# Mutating a minibinder against a *Tranquillimonas rosea* receiver domain

A leucine juts from a surface helix of the target, a response regulator receiver domain-containing protein from *Tranquillimonas rosea*. Around it lies a greasy patch bordered by acidic residues, the site addressed by an 89-residue helical minibinder.

Target sequence: MTDLIQKTVLIVEDDVLISLDLTQIAEGAGCRVMGPYTSAAKAYEALNGSSPDMALVDFDLGDHTSADLLGTLLDRAVPVTILSGHPREELPAPLRGLDIMQKPVVQRDLERRLADDEAE

Starting binder: SKEELDNLEDLIDDKVEEVPDKKRSLLLDKMIKPMKSIAKKIGDPKEAEKEFDEYAKEGRKLKTNKELRKFFKKILKDLRKRLEKKMSQ

This is the structural model for those sequences.
């Protein structure tokens, strides 16, 4: 009775190639994808209707609602992995405690996080 | 599904023209795959394979991301029409 329950992964990434790669990897790992969304605003709006089991969120979105999105995900205890072109040390202090995946994203590393209940 | 089409269309509208020219062939391949998957779900999988083989050949002749975006939008519009027809049956 476990084969109908899929982990839902929110993907927020504005680069089309990265978004398609992340979606393919997540679906190949058996996940359902919420998104991908190219803006934090669209992702934040989608959270009104449902909550994902985990989230992959690009740090470099450039949308002013990114803080609202992250705050909401954290308030709901949704595990968040930040996608960053920058090392952990260059991120704002509140984000350094989160799971961070430095770009370029390596498929095997993402697959492990999608399968791992401890992905923060 | 309708959500899958909406999300693909958003990616195409927002970001396809930002893809470097040298990655255009990769973009084509990465977009063909999910569109073909949708077509297989709403129609005959064997016909969808043949159809999207031809789309891939057609897309490789395009020289700019603007042409490629228009090409993708045409395909998505057609898939949306097929989905609407299937849902009305």
């Amino acid at each position: 009775m476990t084969d109908l329950i899929q982990k839902t992964v929110l993907i927020v990434e504005d680069d089309v190639l990265i978004s398609l790669d992340l979606t393919q990897i997540a679906e190949g790992a058996g996940c359902r994808v919420m998104g991908p969304y190219t803006s934090a605003a669209k992702a934040y709006e989608a959270l009104n209707g449902s909550s994902p089991d985990m989230a992959l969120v690009d740090f470099d979105l450039g949308d002013h609602t990114s803080a609202d999105l992250l705050g909401t995900l954290l308030d709901r205890a949704v595990p968040v992995t930040i996608l960053s072109g920058h090392p952990r040390e260059e991120l704002p202090a509140p984000l350094r405690g989160l799971d961070i995946m430095q770009k370029p994203v390596v498929q095997r590393d993402l697959e492990r996080r999608l399968a791992d209940d401890e992905a923060e | 599904s309708k959500e899958e089409l909406d999300n693909l269309e958003d990616l195409i509208d927002d970001k396809v023209e930002e893809v470097p020219d040298k990655k255009r062939s990769l973009l084509l391949d990465k977009m063909i795959k999910p569109m073909k998957s949708i077509a297989k779900k709403i129609g005959d999988p064997k016909e969808a394979e043949k159809e999207f083989d031809e789309y891939a050949k057609e897309g490789r002749k395009l020289k700019t991301n603007k042409e490629l975006r228009k090409f993708f939008k045409k395909i998505l519009k057609d898939l949306r029409k097929r989905l609407e027809k299937k849902m009305s049956q």

All structures and outcomes here were computed, and no binding was measured.

The leucine, L17, shared its helix with target V16, L20, D21, T23, Q24 and E27. Target loop residues G35 to T38 and, further along, K42 flanked it. Each variant was made from the best design so far, the working design, and compared with it. Residues belong to the binder unless marked as the target's.

## P34Y

P34Y was predicted to be a large improvement on the starting design. The proline in helix 2 had made no steady contact, whereas tyrosine lay against target L20 and T23, and N7 also reached target Y37. The ring probably covered exposed nonpolar surface, and removing proline may have steadied the helix. This variant became the working design.

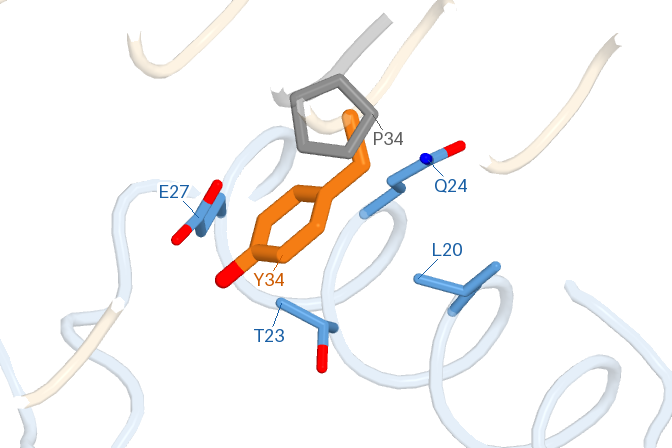
P34Y near target L20, T23, Q24 and E27, with the old side chain gray, the new one orange and target residues blue. In every panel, a dashed line is a polar contact in that particular model; some don't hold up in repeat predictions, and the text doesn't count them.

## L11I/V19I

What L11I/V19I did in the model was boost binding. In helix 1, I11 only grazed target V16, P36 and T38, where leucine had rested on V16, S19 and T38. In the following loop, the longer I19 turned a glancing contact with target L17 into a firm one, and L26 joined it there. Better burial of that leucine may explain the gain, though neither mutation was isolated. Both were carried forward.

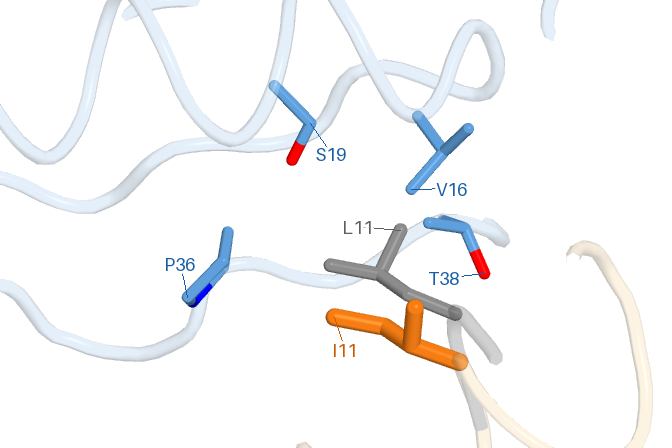
L11I beside target V16, S19, P36 and T38.

## I19F/S37H

In terms of predicted binding, I19F/S37H was a long step backward. F19 still touched target L17, and H37 hydrogen-bonded to target E27, which serine had only brushed. However, K23, L27 and K30 lost contacts with target L17, V16 and L20, respectively. A bulkier side chain may have pried the hydrophobic patch apart, and the pair was dropped.

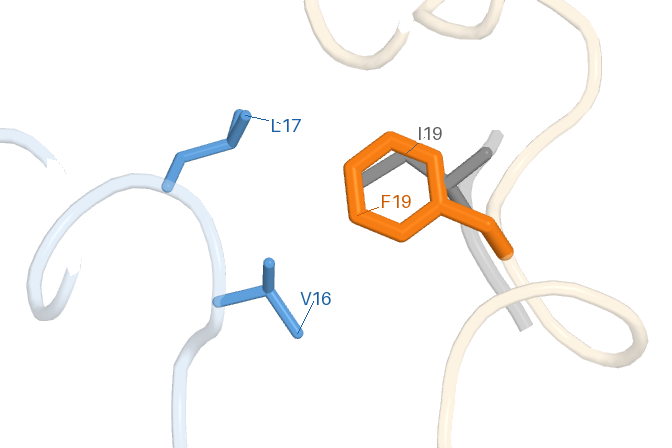
I19F with target V16 and L17.

## D10E/K15Q

Taken together, D10E/K15Q appeared to disfavor binding in the model. Both lay in helix 1. E10 kept the salt bridge to target K42, while Q15 kept the hydrogen bond to the target's D14 backbone but lost target T38. Removing a positive charge beside an acidic loop may also have hurt. Neither was kept.

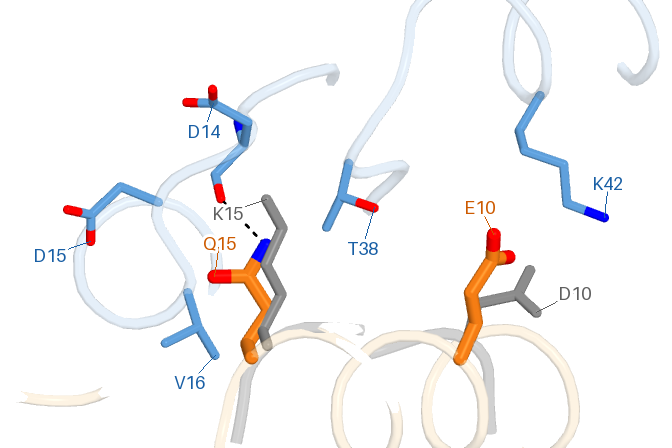
K15Q and D10E near target D14, D15, V16, T38 and K42.

## Y34L

With Y34L, predicted binding was poorer. Leucine touched target T23 but no longer target L20, and the salt bridge from K41 to target E27 disappeared. Hydrophobicity alone was evidently insufficient here, perhaps because spanning the patch took a long, flat ring. Tyrosine stayed.

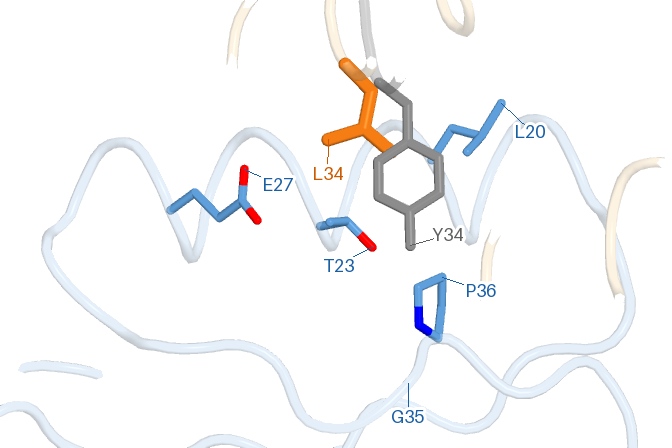
Y34L among target L20, T23, E27, G35 and P36.

## K23N/L26F/K41L

K23N/L26F/K41L, all in helix 2, gave a large predicted regression. N23 and F26 still met target L17, but L41 could not replace lysine's salt bridge to target E27. M31 also left target L20, and K15 lost its backbone hydrogen bond to target D14. Lost charge pairing and crowding by the new ring were both plausible causes, and the set was discarded.

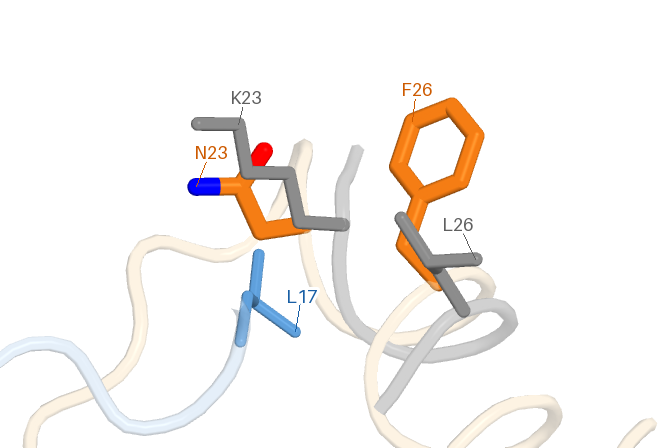
K23N and L26F around target L17.

## D10N/K15V/K23Y

D10N/K15V/K23Y sharply reduced predicted binding. The model could not place this binder reliably, so its new contacts were unknown. The mutations removed the charge that paired with target K42, the lysine that hydrogen-bonded to target D14 and the lysine beside target L17. The working design stood.

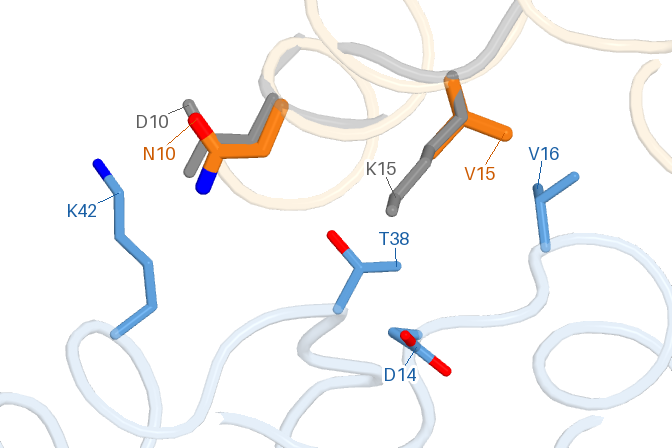
K15V and D10N laid onto the earlier design's pose, near target D14, V16, T38 and K42.

## N7P/K23D/S37M

For predicted binding, N7P/K23D/S37M was an improvement over the working design. P7 gave up asparagine's hydrogen bond to the target's G35 backbone but stayed against target G35 and Y37. D23 touched target L17 as lysine had, and M37 settled against target E27, where serine had hardly reached. Proline's compact ring and methionine's length may each have improved the fit. All three entered the working design.

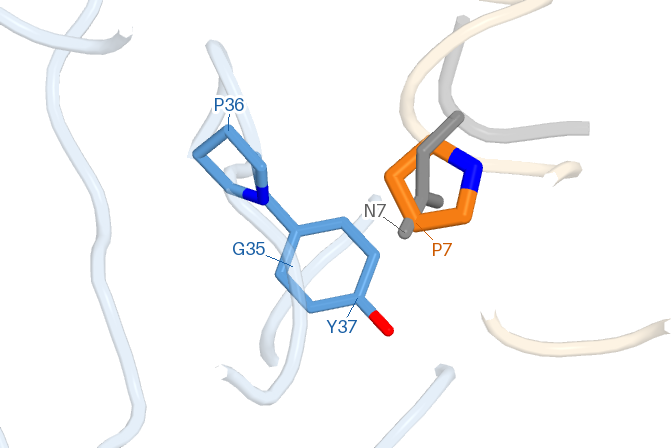
N7P against target G35, P36 and Y37.

## L27I/R80K

L27I/R80K appeared to strongly disfavor modelled binding. Position 80, in helix 4, made no steady target contact with either side chain. I27 kept leucine's partners, target V16 and L17, but I19 lost target L17. Isoleucine branches closer to the backbone and may have displaced its neighbor, although an indirect effect of R80K was not excluded. Both were dropped.

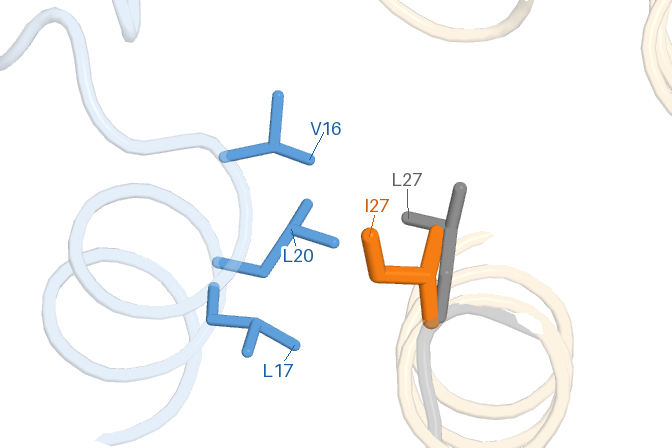
L27I facing target V16, L17 and L20.

## P7N/M87R

With P7N/M87R, binding was predicted to be poorer. Asparagine regained its hydrogen bond to the target's G35 backbone and still touched G35 and Y37, while position 87 in helix 4 remained without steady contact. The contacts did not explain the decline, and a restored hydrogen bond was no guarantee of a gain. P7 and M87 stayed.

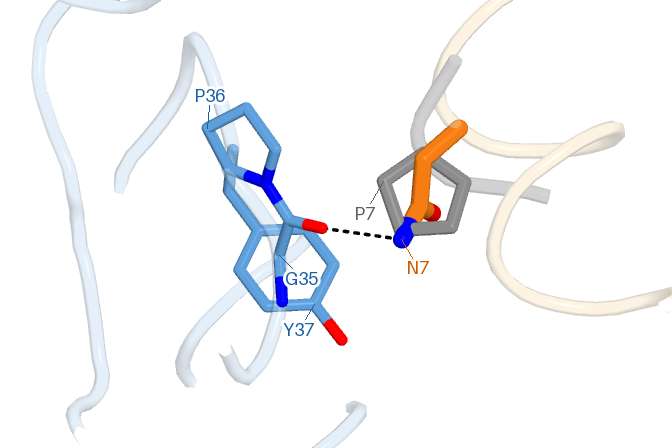
P7N beside target G35, P36 and Y37.

## I11D/K15F

I11D/K15F was a major predicted regression. Where isoleucine had leaned on target T38, D11 hydrogen-bonded to it and paired with target K42, but D10 lost its own salt bridge to that lysine. F15 kept target V16 and lost T38. The variant seemed to have merely moved a salt bridge while putting charge in a nonpolar position, and it was set aside.

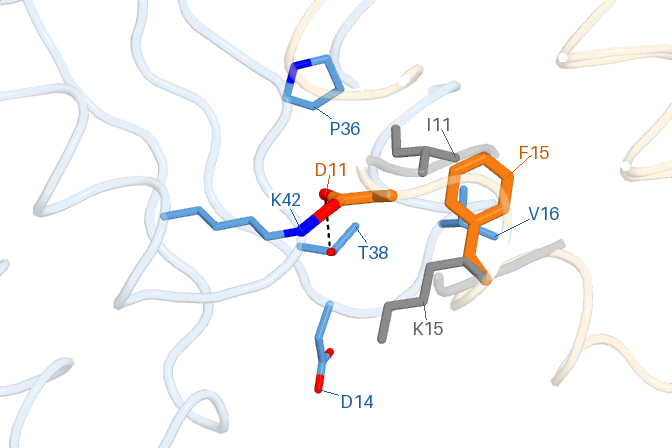
I11D and K15F near target D14, V16, P36, T38 and K42.

## D23Y/L27M/M31S

D23Y/L27M/M31S cut predicted binding steeply, and no dependable complex emerged. The original residues had covered target L17, V16 and L20, so the whole hydrophobic center was altered at once. Serine was probably too short to replace methionine against target L20, but the effects could not be separated. None was kept.

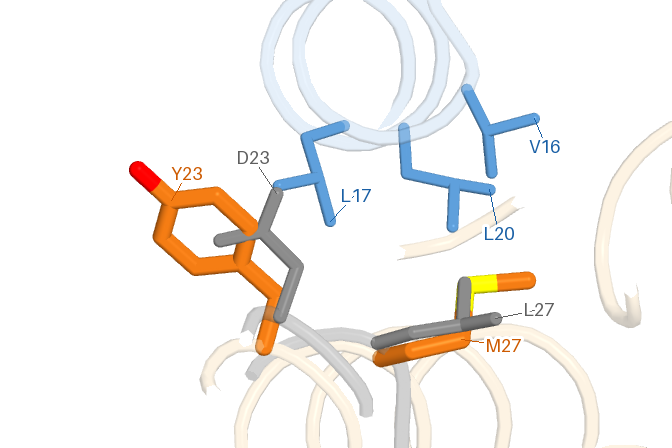
L27M and D23Y with target V16, L17 and L20.

## D10E/I19E/K33R

In predicted binding, D10E/I19E/K33R fell far behind the working design. E10 preserved the salt bridge to target K42, and R33 added a hydrogen bond to target Q24, which lysine had simply touched. E19, however, abandoned target L17 for V16. Putting a carboxylate against this greasy surface was a likely cost, and the variant was dropped.

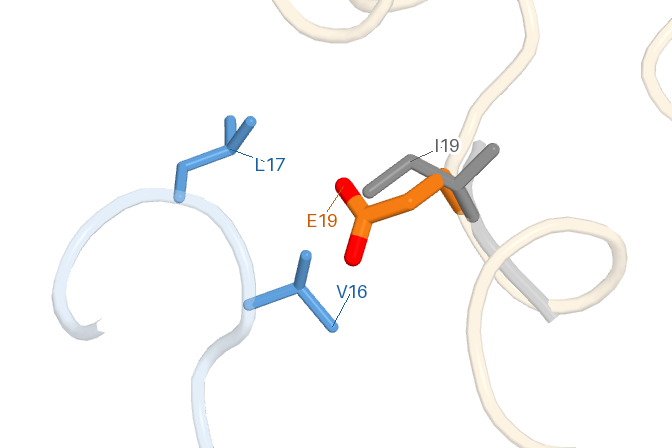
I19E near target V16 and L17.

## E4G/D23Q/M31N

As a set, E4G/D23Q/M31N appeared highly unfavorable in the model, which left the binder's position uncertain. Glycine removed a like charge near target E27 but tends to loosen helices. Q23 replaced a residue touching target L17, and N31 again put a polar group where methionine had covered target L20. The working design was unchanged.

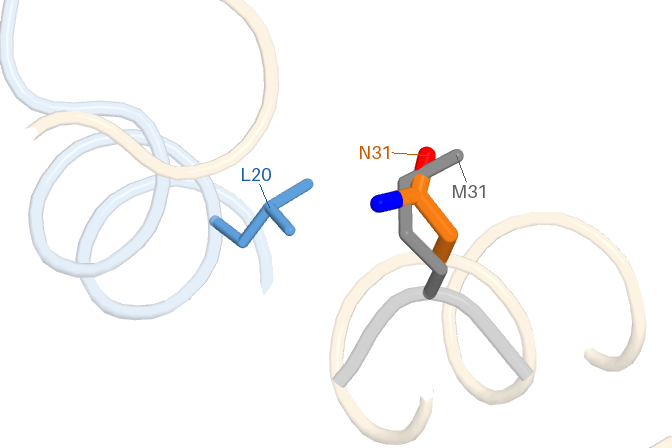
M31N laid onto the earlier design's pose, beside target L20.

## I11M/I19F/Y34L

With I11M/I19F/Y34L, binding was expected to be much poorer, and the docking was too uncertain to interpret. The replaced residues had contacted target T38, L17, L20 and T23. Y34L had already been unfavorable alone and I19F had appeared in a weaker variant, so little could be concluded about M11. All were discarded.

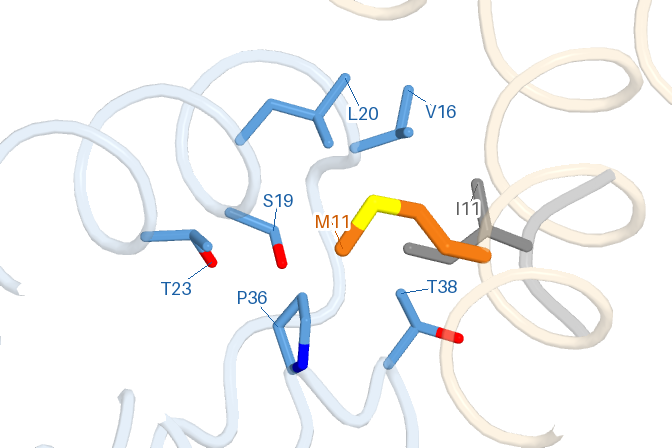
I11M laid onto the earlier design's pose, near target V16, S19, L20, T23, P36 and T38.

## P7I/I19G/K33N

P7I/I19G/K33N marked a severe predicted regression. I7 added target P36 to proline's contacts with G35 and Y37. Glycine, lacking a side chain, lost target L17, and the shorter N33 only skimmed target Q24. These losses probably outweighed anything gained at the target loop, and the set was not kept.

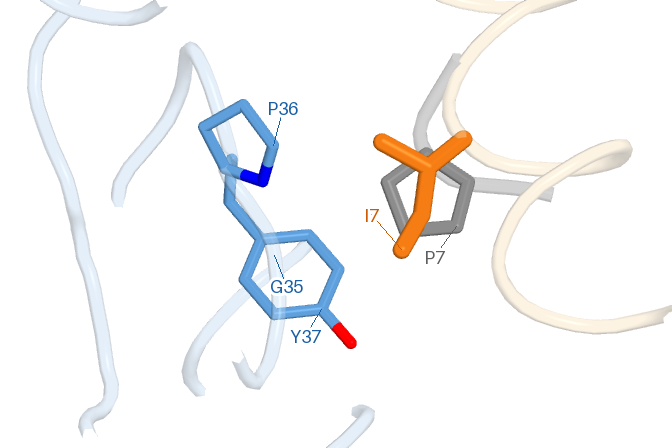
P7I against target G35, P36 and Y37.

## I19V/K30E

I19V/K30E greatly reduced modelled binding. K30 had laid its aliphatic stem across target L17 and L20 and formed a salt bridge with target D21. Glutamate kept L20 and gained a hydrogen bond to target Q24, but lost L17 and brought a like charge close to D21. V19 also slipped from target L17 to V16. Repulsion and an uncovered leucine probably both contributed, and the pair was dropped.

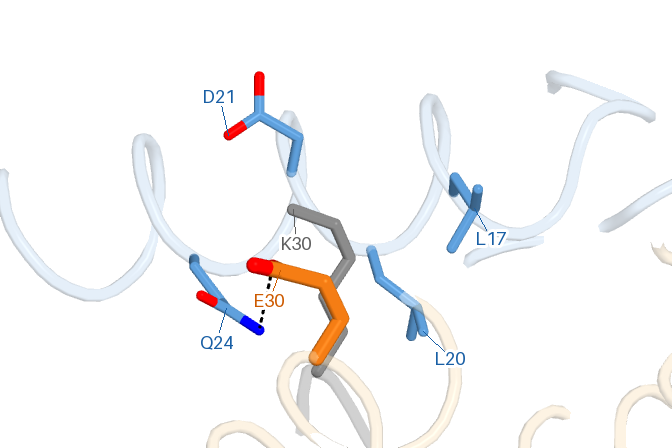
K30E among target L17, L20, D21 and Q24.

## L26F/L27Q/Y34F

For predicted binding, L26F/L27Q/Y34F was a large step backward, with no trustworthy binding geometry. It enlarged one leucine touching target L17, made the leucine on target V16 and L17 polar, and removed the hydroxyl from the ring over target L20 and T23. An amide in the hydrophobic center was a plausible but unproven cause. None was retained.

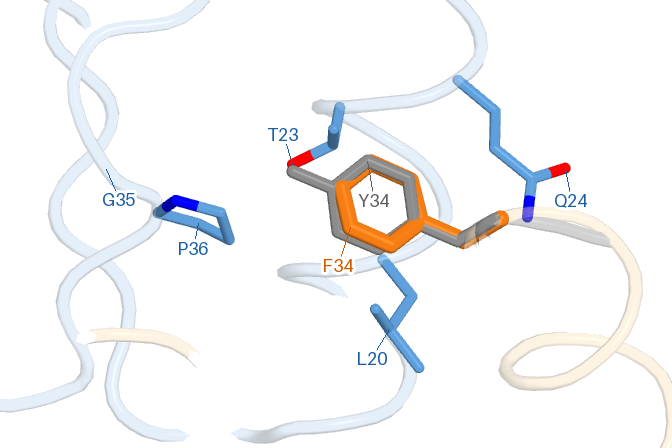
Y34F laid onto the earlier design's pose, near target L20, T23, Q24, G35 and P36.

## K30N/Y34F

Together, K30N/Y34F appeared to weigh heavily against binding in the model. F34 kept target L20 and T23 and added target P36. N30 retained only target L20, losing L17, the D21 salt bridge and the backbone hydrogen bond to Q24. That pointed toward the loss of lysine, although a role for the tyrosine hydroxyl remained possible. The working design stood.

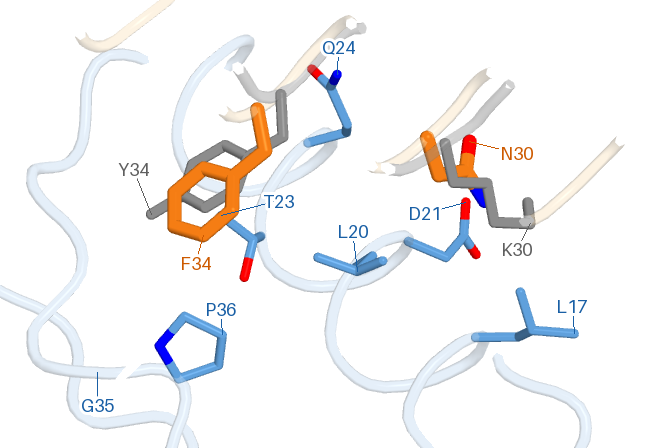
Y34F and K30N with target L17, L20, D21, T23, Q24, G35 and P36.

## The final design

The best design carried N7P/L11I/V19I/K23D/P34Y/S37M. It was predicted to bind far better than the start, with a confidently modelled interface.

Final binder: SKEELDPLEDIIDDKVEEIPDKDRSLLLDKMIKYMKMIAKKIGDPKEAEKEFDEYAKEGRKLKTNKELRKFFKKILKDLRKRLEKKMSQ

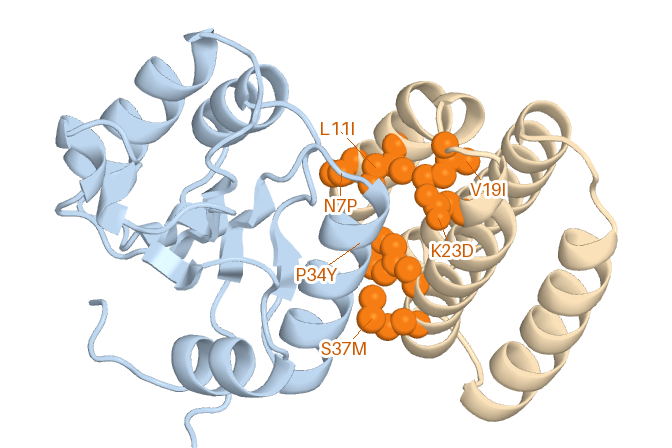
The final complex, with the target pale blue, the binder pale orange and side chains differing from the start as orange spheres.

## What this target wants

The predictions favored close nonpolar cover of target V16, L17 and L20, supplied by binder I19, L26, L27 and M31. Tyrosine at 34, spanning target L20 and T23, had the clearest support because that position was tested alone. Most other preferences were inferred from combined mutations.

Around this center, the predictions favored complementary charges: K30 for target D21, K41 for target E27 and D10 for target K42. Lysine seemed especially suited to position 30, where its stem also covered the target's leucines. At the edges, the best design placed compact P7 on target G35 and Y37, I11 and K15 on target T38, K33 on target Q24 and M37 on target E27.

The predictions argued against polar side chains at 11, 19, 27 and 31, phenylalanine at 19 or 26, shortening 19, leucine at 34, and an acid facing target D21. Variants that gained a hydrogen bond while giving up hydrophobic cover repeatedly fared worse in the model.